# Substitutions in a minibinder against U1-hexatoxin-Iw1e

The target is U1-hexatoxin-Iw1e from Illawarra wisharti.

Target sequence: EQCGDKVCGEGTCCSEFPVVHCRELGIVDDLCMSPGETTDSGRYLFFCPCETGLRCDKNDWTCKQDSS

Starting binder sequence: NMVRVSKKEILDEIRTYISKLEKQIKIEKSKAKIKQAKDLREILELMLEFFEKQPNPKYVEIKKEHLMGYYKMLKNIDKLVN

All structures and effects on binding described here are computational predictions, and none has been tested by experiment.

## Design 1: H66Y

Tyrosine replaces H66 in binder helix 3, where the histidine hydrogen-bonds to target E16 and lies against E16, F17 and L45. The substitution is predicted to stabilize the complex, and this design becomes the parent. Y66 keeps the same partners and the hydrogen bond, so the gain may reflect a better fit of the larger ring.

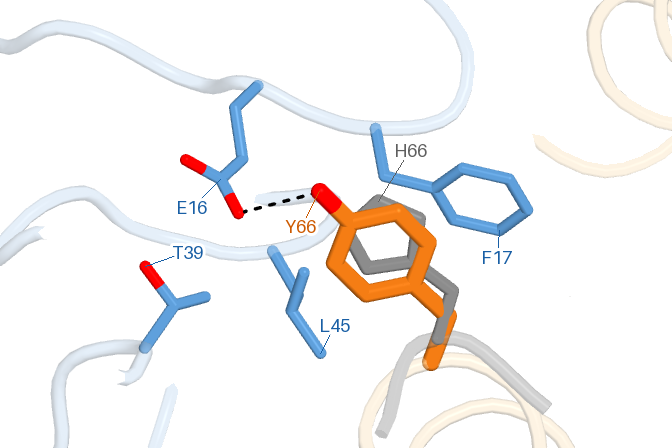
H66Y, with the old side chain in gray, the new one in orange and target E16, F17, T39 and L45 in blue. In every panel, a dashed line is a polar contact in that particular model; the discussion ignores those that don't recur across predictions.

## Design 2: N76L

N76 in helix 3, which hydrogen-bonds to the backbone of target D60, becomes leucine. Predicted stability is essentially unchanged, and the parent is retained. L76 rests against target D60 and W61, and binder M73 also reaches W61, but binder E65 loses its hydrogen bond to the target D40 backbone. New nonpolar contact may roughly offset the lost hydrogen bonds.

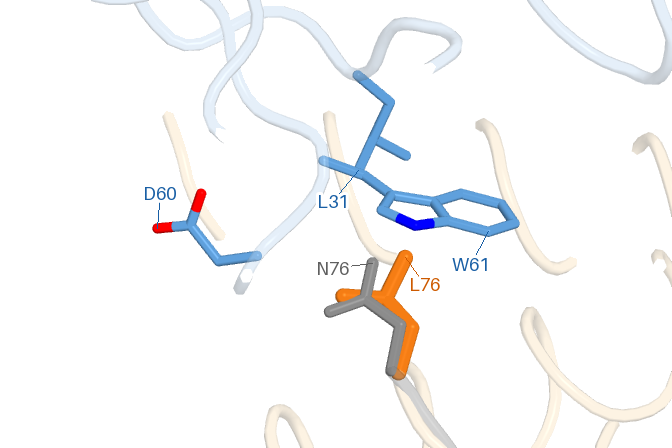
N76L beside target L31, D60 and W61.

## Design 3: M73V

Valine replaces M73, a helix 3 residue in contact with target F46. The change is predicted to destabilize the complex severely and is discarded. V73 still meets F46, but helix 2 contacts shift: despite some gains, binder L40 loses target F47, and binder I43 and M47 lose target P18. A short, β-branched side chain probably fills this space poorly, and valine is also less favorable in helices.

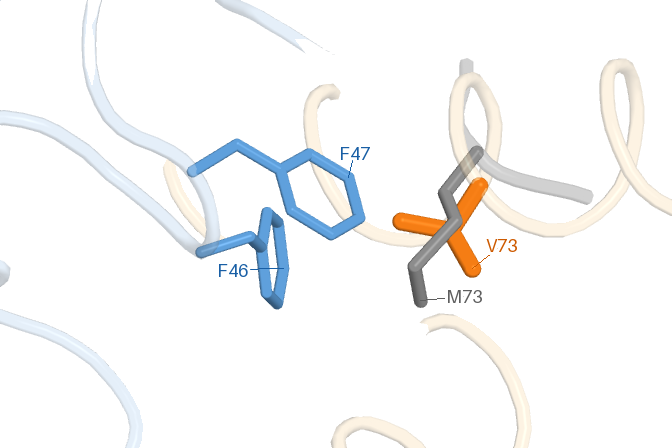
M73V with target F46 and F47.

## Design 4: Y66F

This substitution removes the hydroxyl from binder Y66, which hydrogen-bonds to target E16 and contacts E16, F17 and L45. The modeled complex is destabilized, so tyrosine stays. F66 touches the same residues but cannot form the hydrogen bond. That loss is a likely cause, and a new salt bridge from binder K63 to E16 apparently does not compensate.

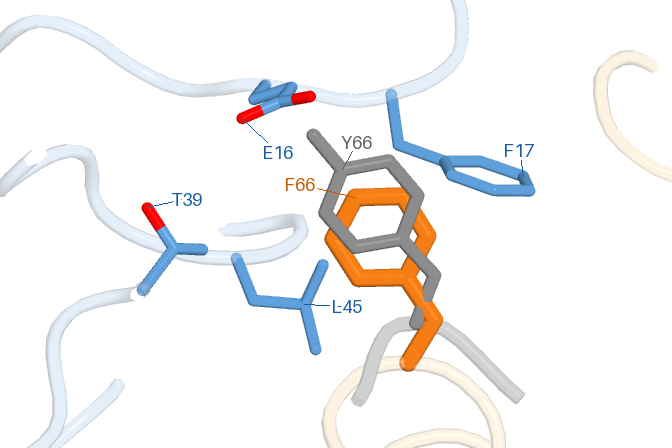
Y66F among target E16, F17, T39 and L45.

## Design 5: Q36Y and G69W

Q36 in helix 2, which hydrogen-bonds to the target D29 backbone and touches L31, becomes tyrosine. G69 in helix 3, only just within reach of target L45 and F46, becomes tryptophan. Together they are predicted to destabilize the complex, and the parent is unchanged.

Y36 contacts target L31 and T62 and hydrogen-bonds to the D60 backbone instead, while W69 spreads over target M33, L45, F46, F47 and W61. Among other shifts, binder A32, L40 and I43 lose target D29, F47 and P18, respectively. The added bulk may displace helix 2, but this design cannot separate the effects of the two substitutions.

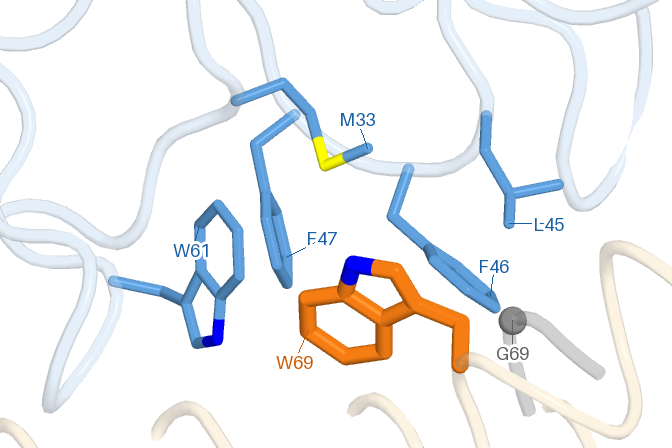
G69W with target M33, L45, F46, F47 and W61.

## Design 6: Y70M

Methionine replaces Y70, a helix 3 residue that only grazes target F46. A slight stabilization is predicted, making this the new parent. M70 is similarly peripheral, but binder M47 now reaches F46. The benefit may be indirect, with the flexible side chain letting its neighbors settle against the target.

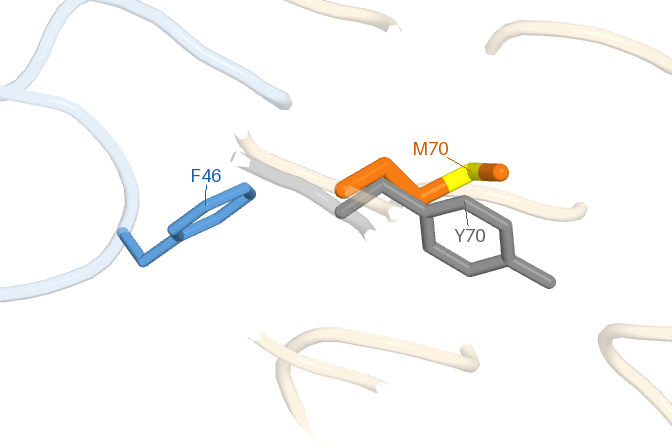
Y70M near target F46.

## Design 7: Y66H

Binder Y66, hydrogen-bonded to target E16 and in contact with F17 and L45, reverts to histidine. The predicted effect is negligible, and the parent keeps tyrosine. H66 preserves these interactions, although binder Q36 loses contact with target T62. In this background, either hydrogen-bonding ring appears adequate.

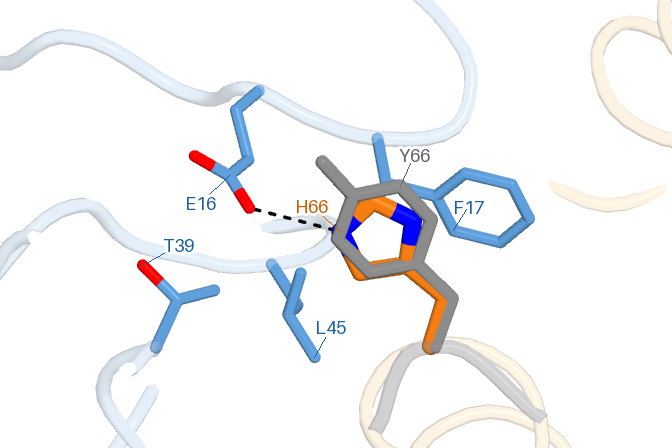
Y66H with target E16, F17, T39 and L45.

## Design 8: N76L

Leucine again replaces binder N76, which in this parent makes only marginal contact with target L31, N59, D60 and W61. The substitution is predicted to stabilize the complex and is carried forward. L76 lies against target D60 and W61, whose indole ring suits a nonpolar partner. Unlike in design 2, the asparagine has no hydrogen bond to give up, which may explain the different outcome.

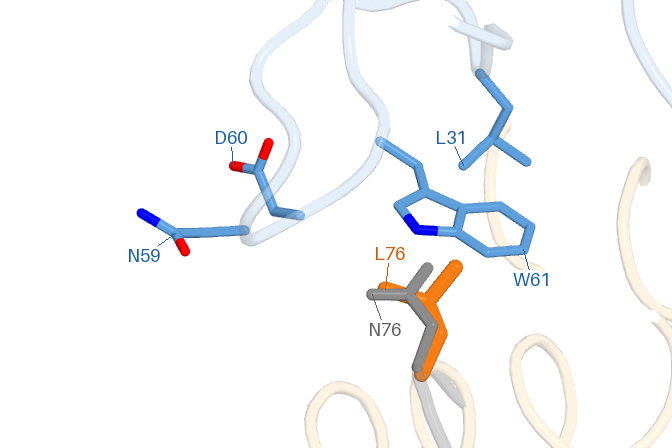
N76L alongside target L31, N59, D60 and W61.

## Design 9: M73V

Binder M73, now touching both F46 and W61 of the target, is changed to valine. Destabilization is predicted, and methionine is retained. V73 keeps F46 but loses W61, as does neighboring binder K72, while binder E65 loses its hydrogen bond to the target D40 backbone. K72 gains a salt bridge to target E37, but this seems not to make up for valine's shorter reach.

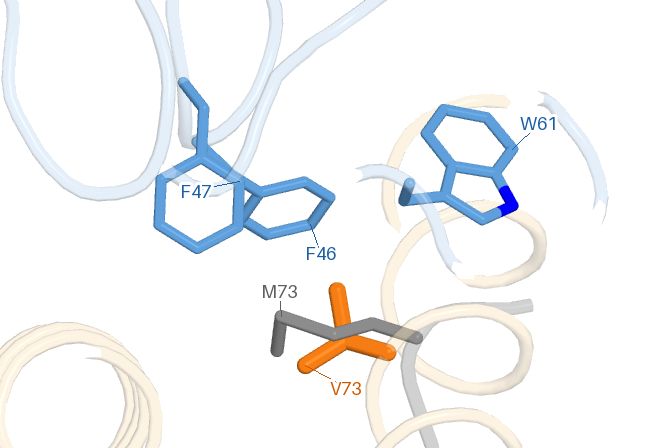
M73V beside target F46, F47 and W61.

## Design 10: Y66H

Histidine is substituted for binder Y66, which still hydrogen-bonds to target E16 and contacts F17 and L45. This time the reversion is predicted to destabilize the complex, and it is not kept. H66 has the same partners, and binder Q36 regains target T62, so the contacts do not explain the result. Across the backgrounds compared, tyrosine matches or exceeds histidine.

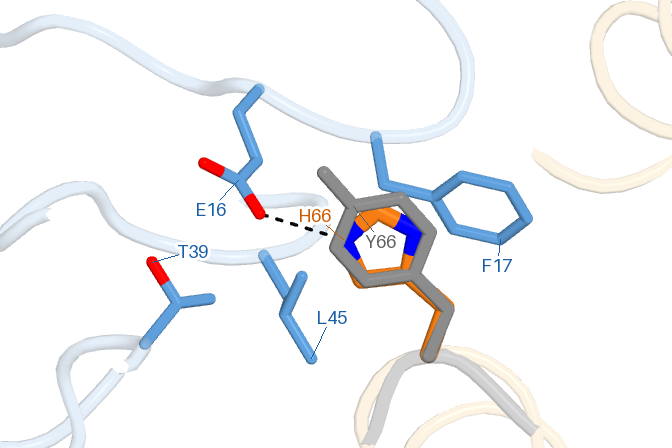
Y66H and the surrounding target residues E16, F17, T39 and L45.

## Design 11: M70L

Leucine replaces binder M70, which lies at the fringe of target F46. The complex is predicted to be less stable, so M70 stays. L70 is just as marginal. Binder M73 gains target F47, but binder I62 loses target F17 and binder E65 loses its bond to the target D40 backbone. The branched side chain may alter how the binder sits on the target.

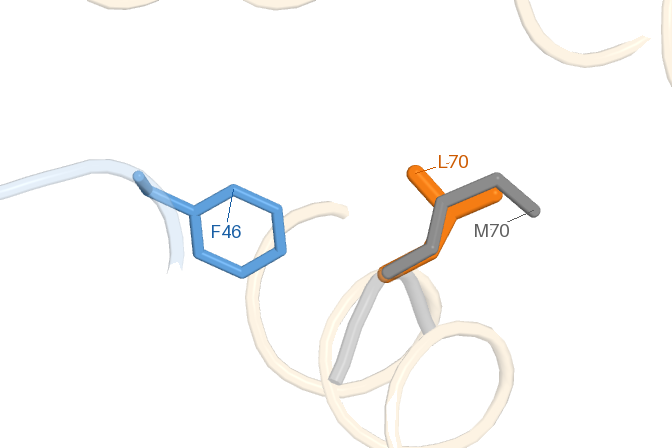
M70L near target F46.

## Design 12: K79Y

K79 in helix 3, in glancing contact with target N59, becomes tyrosine. The substitution is predicted to leave stability about the same and is not adopted. Y79 only brushes target N59 and D60, suggesting that a ring finds little surface to cover at this edge of the interface.

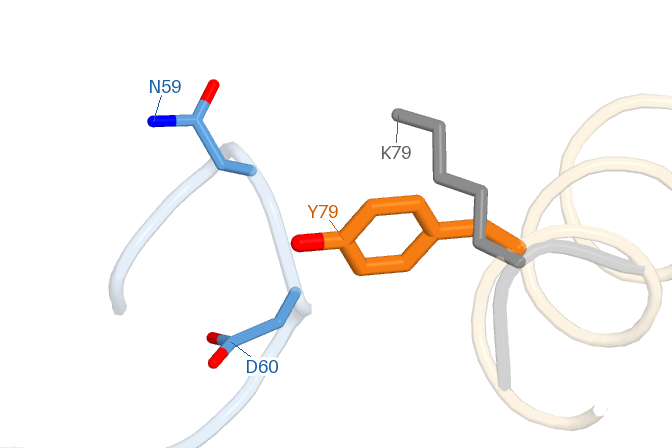
K79Y with target N59 and D60.

## Design 13: E65I

Isoleucine replaces E65 in helix 3. The glutamate touches target T39 and hydrogen-bonds to the D40 backbone, while lying near the negative charges of target E16 and D40. The change is predicted to destabilize the complex, and glutamate is retained. I65 makes only faint contact with target T38, T39 and L45. Losing the hydrogen bond and close fit probably costs more than is gained by relieving charge repulsion.

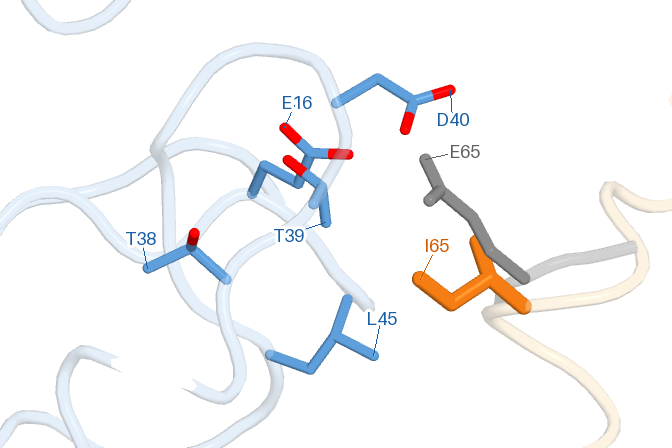
E65I among target E16, T38, T39, D40 and L45.

## Design 14: G69W

Binder G69, which scarcely reaches target L45 and F46, becomes tryptophan with no accompanying change. The substitution is predicted to stabilize the complex and enters the parent. W69 contacts target M33, E37, L45, F46 and W61, and its indole likely fills a largely hydrophobic space that glycine leaves empty. This casts suspicion on Q36Y in design 5, although the parents also differ at positions 70 and 76.

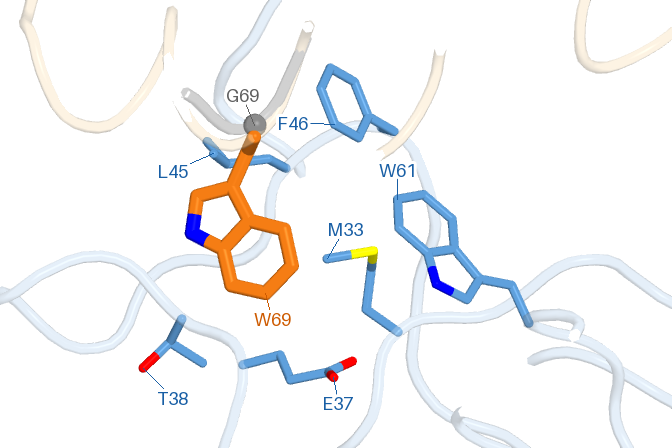
G69W with target M33, E37, T38, L45, F46 and W61.

## Design 15: L46E and M73L

L46 in helix 2, which lies against target P18 and V19, becomes glutamate. Binder M73, in contact with target F46 and W61, becomes leucine. The pair is predicted to stabilize the complex slightly, and both are kept.

E46 retains P18 and V19 and adds a salt bridge to target R23. L73 retains F46 and W61 and adds target F47, while binder K79 gains a hydrogen bond to the target N59 backbone. Charge pairing, fuller coverage of the aromatic rings or both could account for the gain, since neither substitution is tested alone.

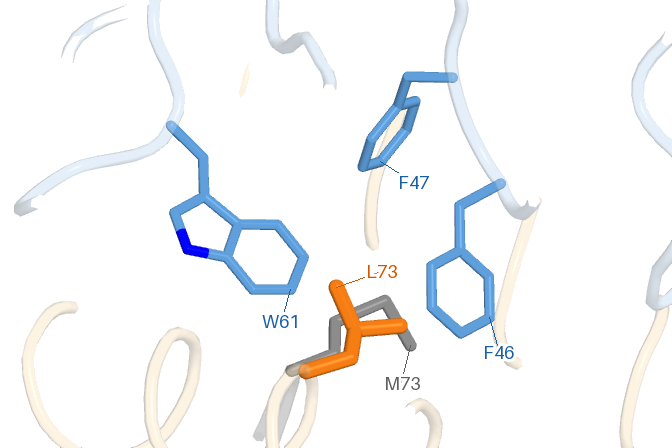
M73L beside target F46, F47 and W61.

## Final design and the target's preferences

Design 15 is the best overall. It carries L46E, H66Y, G69W, Y70M, M73L and N76L, and is predicted to form a far more stable complex than the starting binder, with a confidently modeled interface.

Final binder sequence: NMVRVSKKEILDEIRTYISKLEKQIKIEKSKAKIKQAKDLREILEEMLEFFEKQPNPKYVEIKKEYLMWMYKLLKLIDKLVN

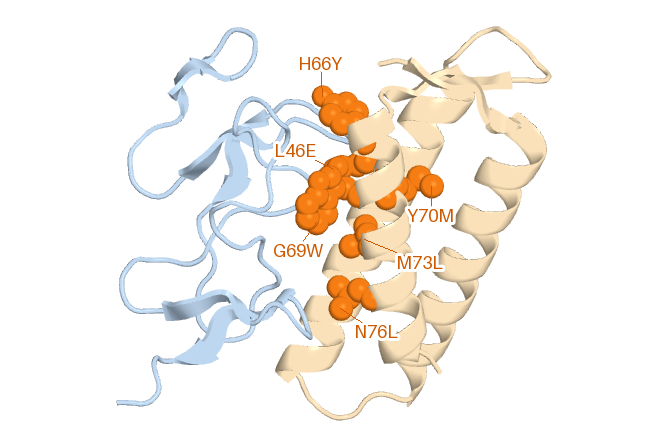
The final complex, with the target in pale blue, the binder in pale orange and side chains that differ from the start as orange spheres.

The predictions favor a binder that covers the target's hydrophobic surface with substantial nonpolar side chains. On helix 3, this means tryptophan at 69 over target M33, L45, F46 and W61, leucine or methionine at 73 against F46 and W61, and, depending on background, leucine at 76 beside W61. Methionine is preferred at 70, apparently for indirect reasons. Binder L40, I43, M47, F50 and I62 cover target F17, P18, L31, F46 and F47, though these binder positions are never varied.

Around this core, the models favor polar partners. Binder position 66 suits a ring that can hydrogen-bond to target E16, most consistently tyrosine, and position 65 suits glutamate bonded to the target D40 backbone. Glutamate at 46 pairs with target R23, though its separate benefit is unknown. Binder K35 forms a salt bridge with target D30, and binder Q36 and K79 hydrogen-bond to the target backbone at D29 and N59.

The predictions argue against valine at 73, leucine at 70, phenylalanine at 66, isoleucine at 65, and tyrosine at 36 combined with tryptophan at 69. Overall, they favor adding nonpolar bulk where the interface has room for it while preserving the hydrogen bonds around it.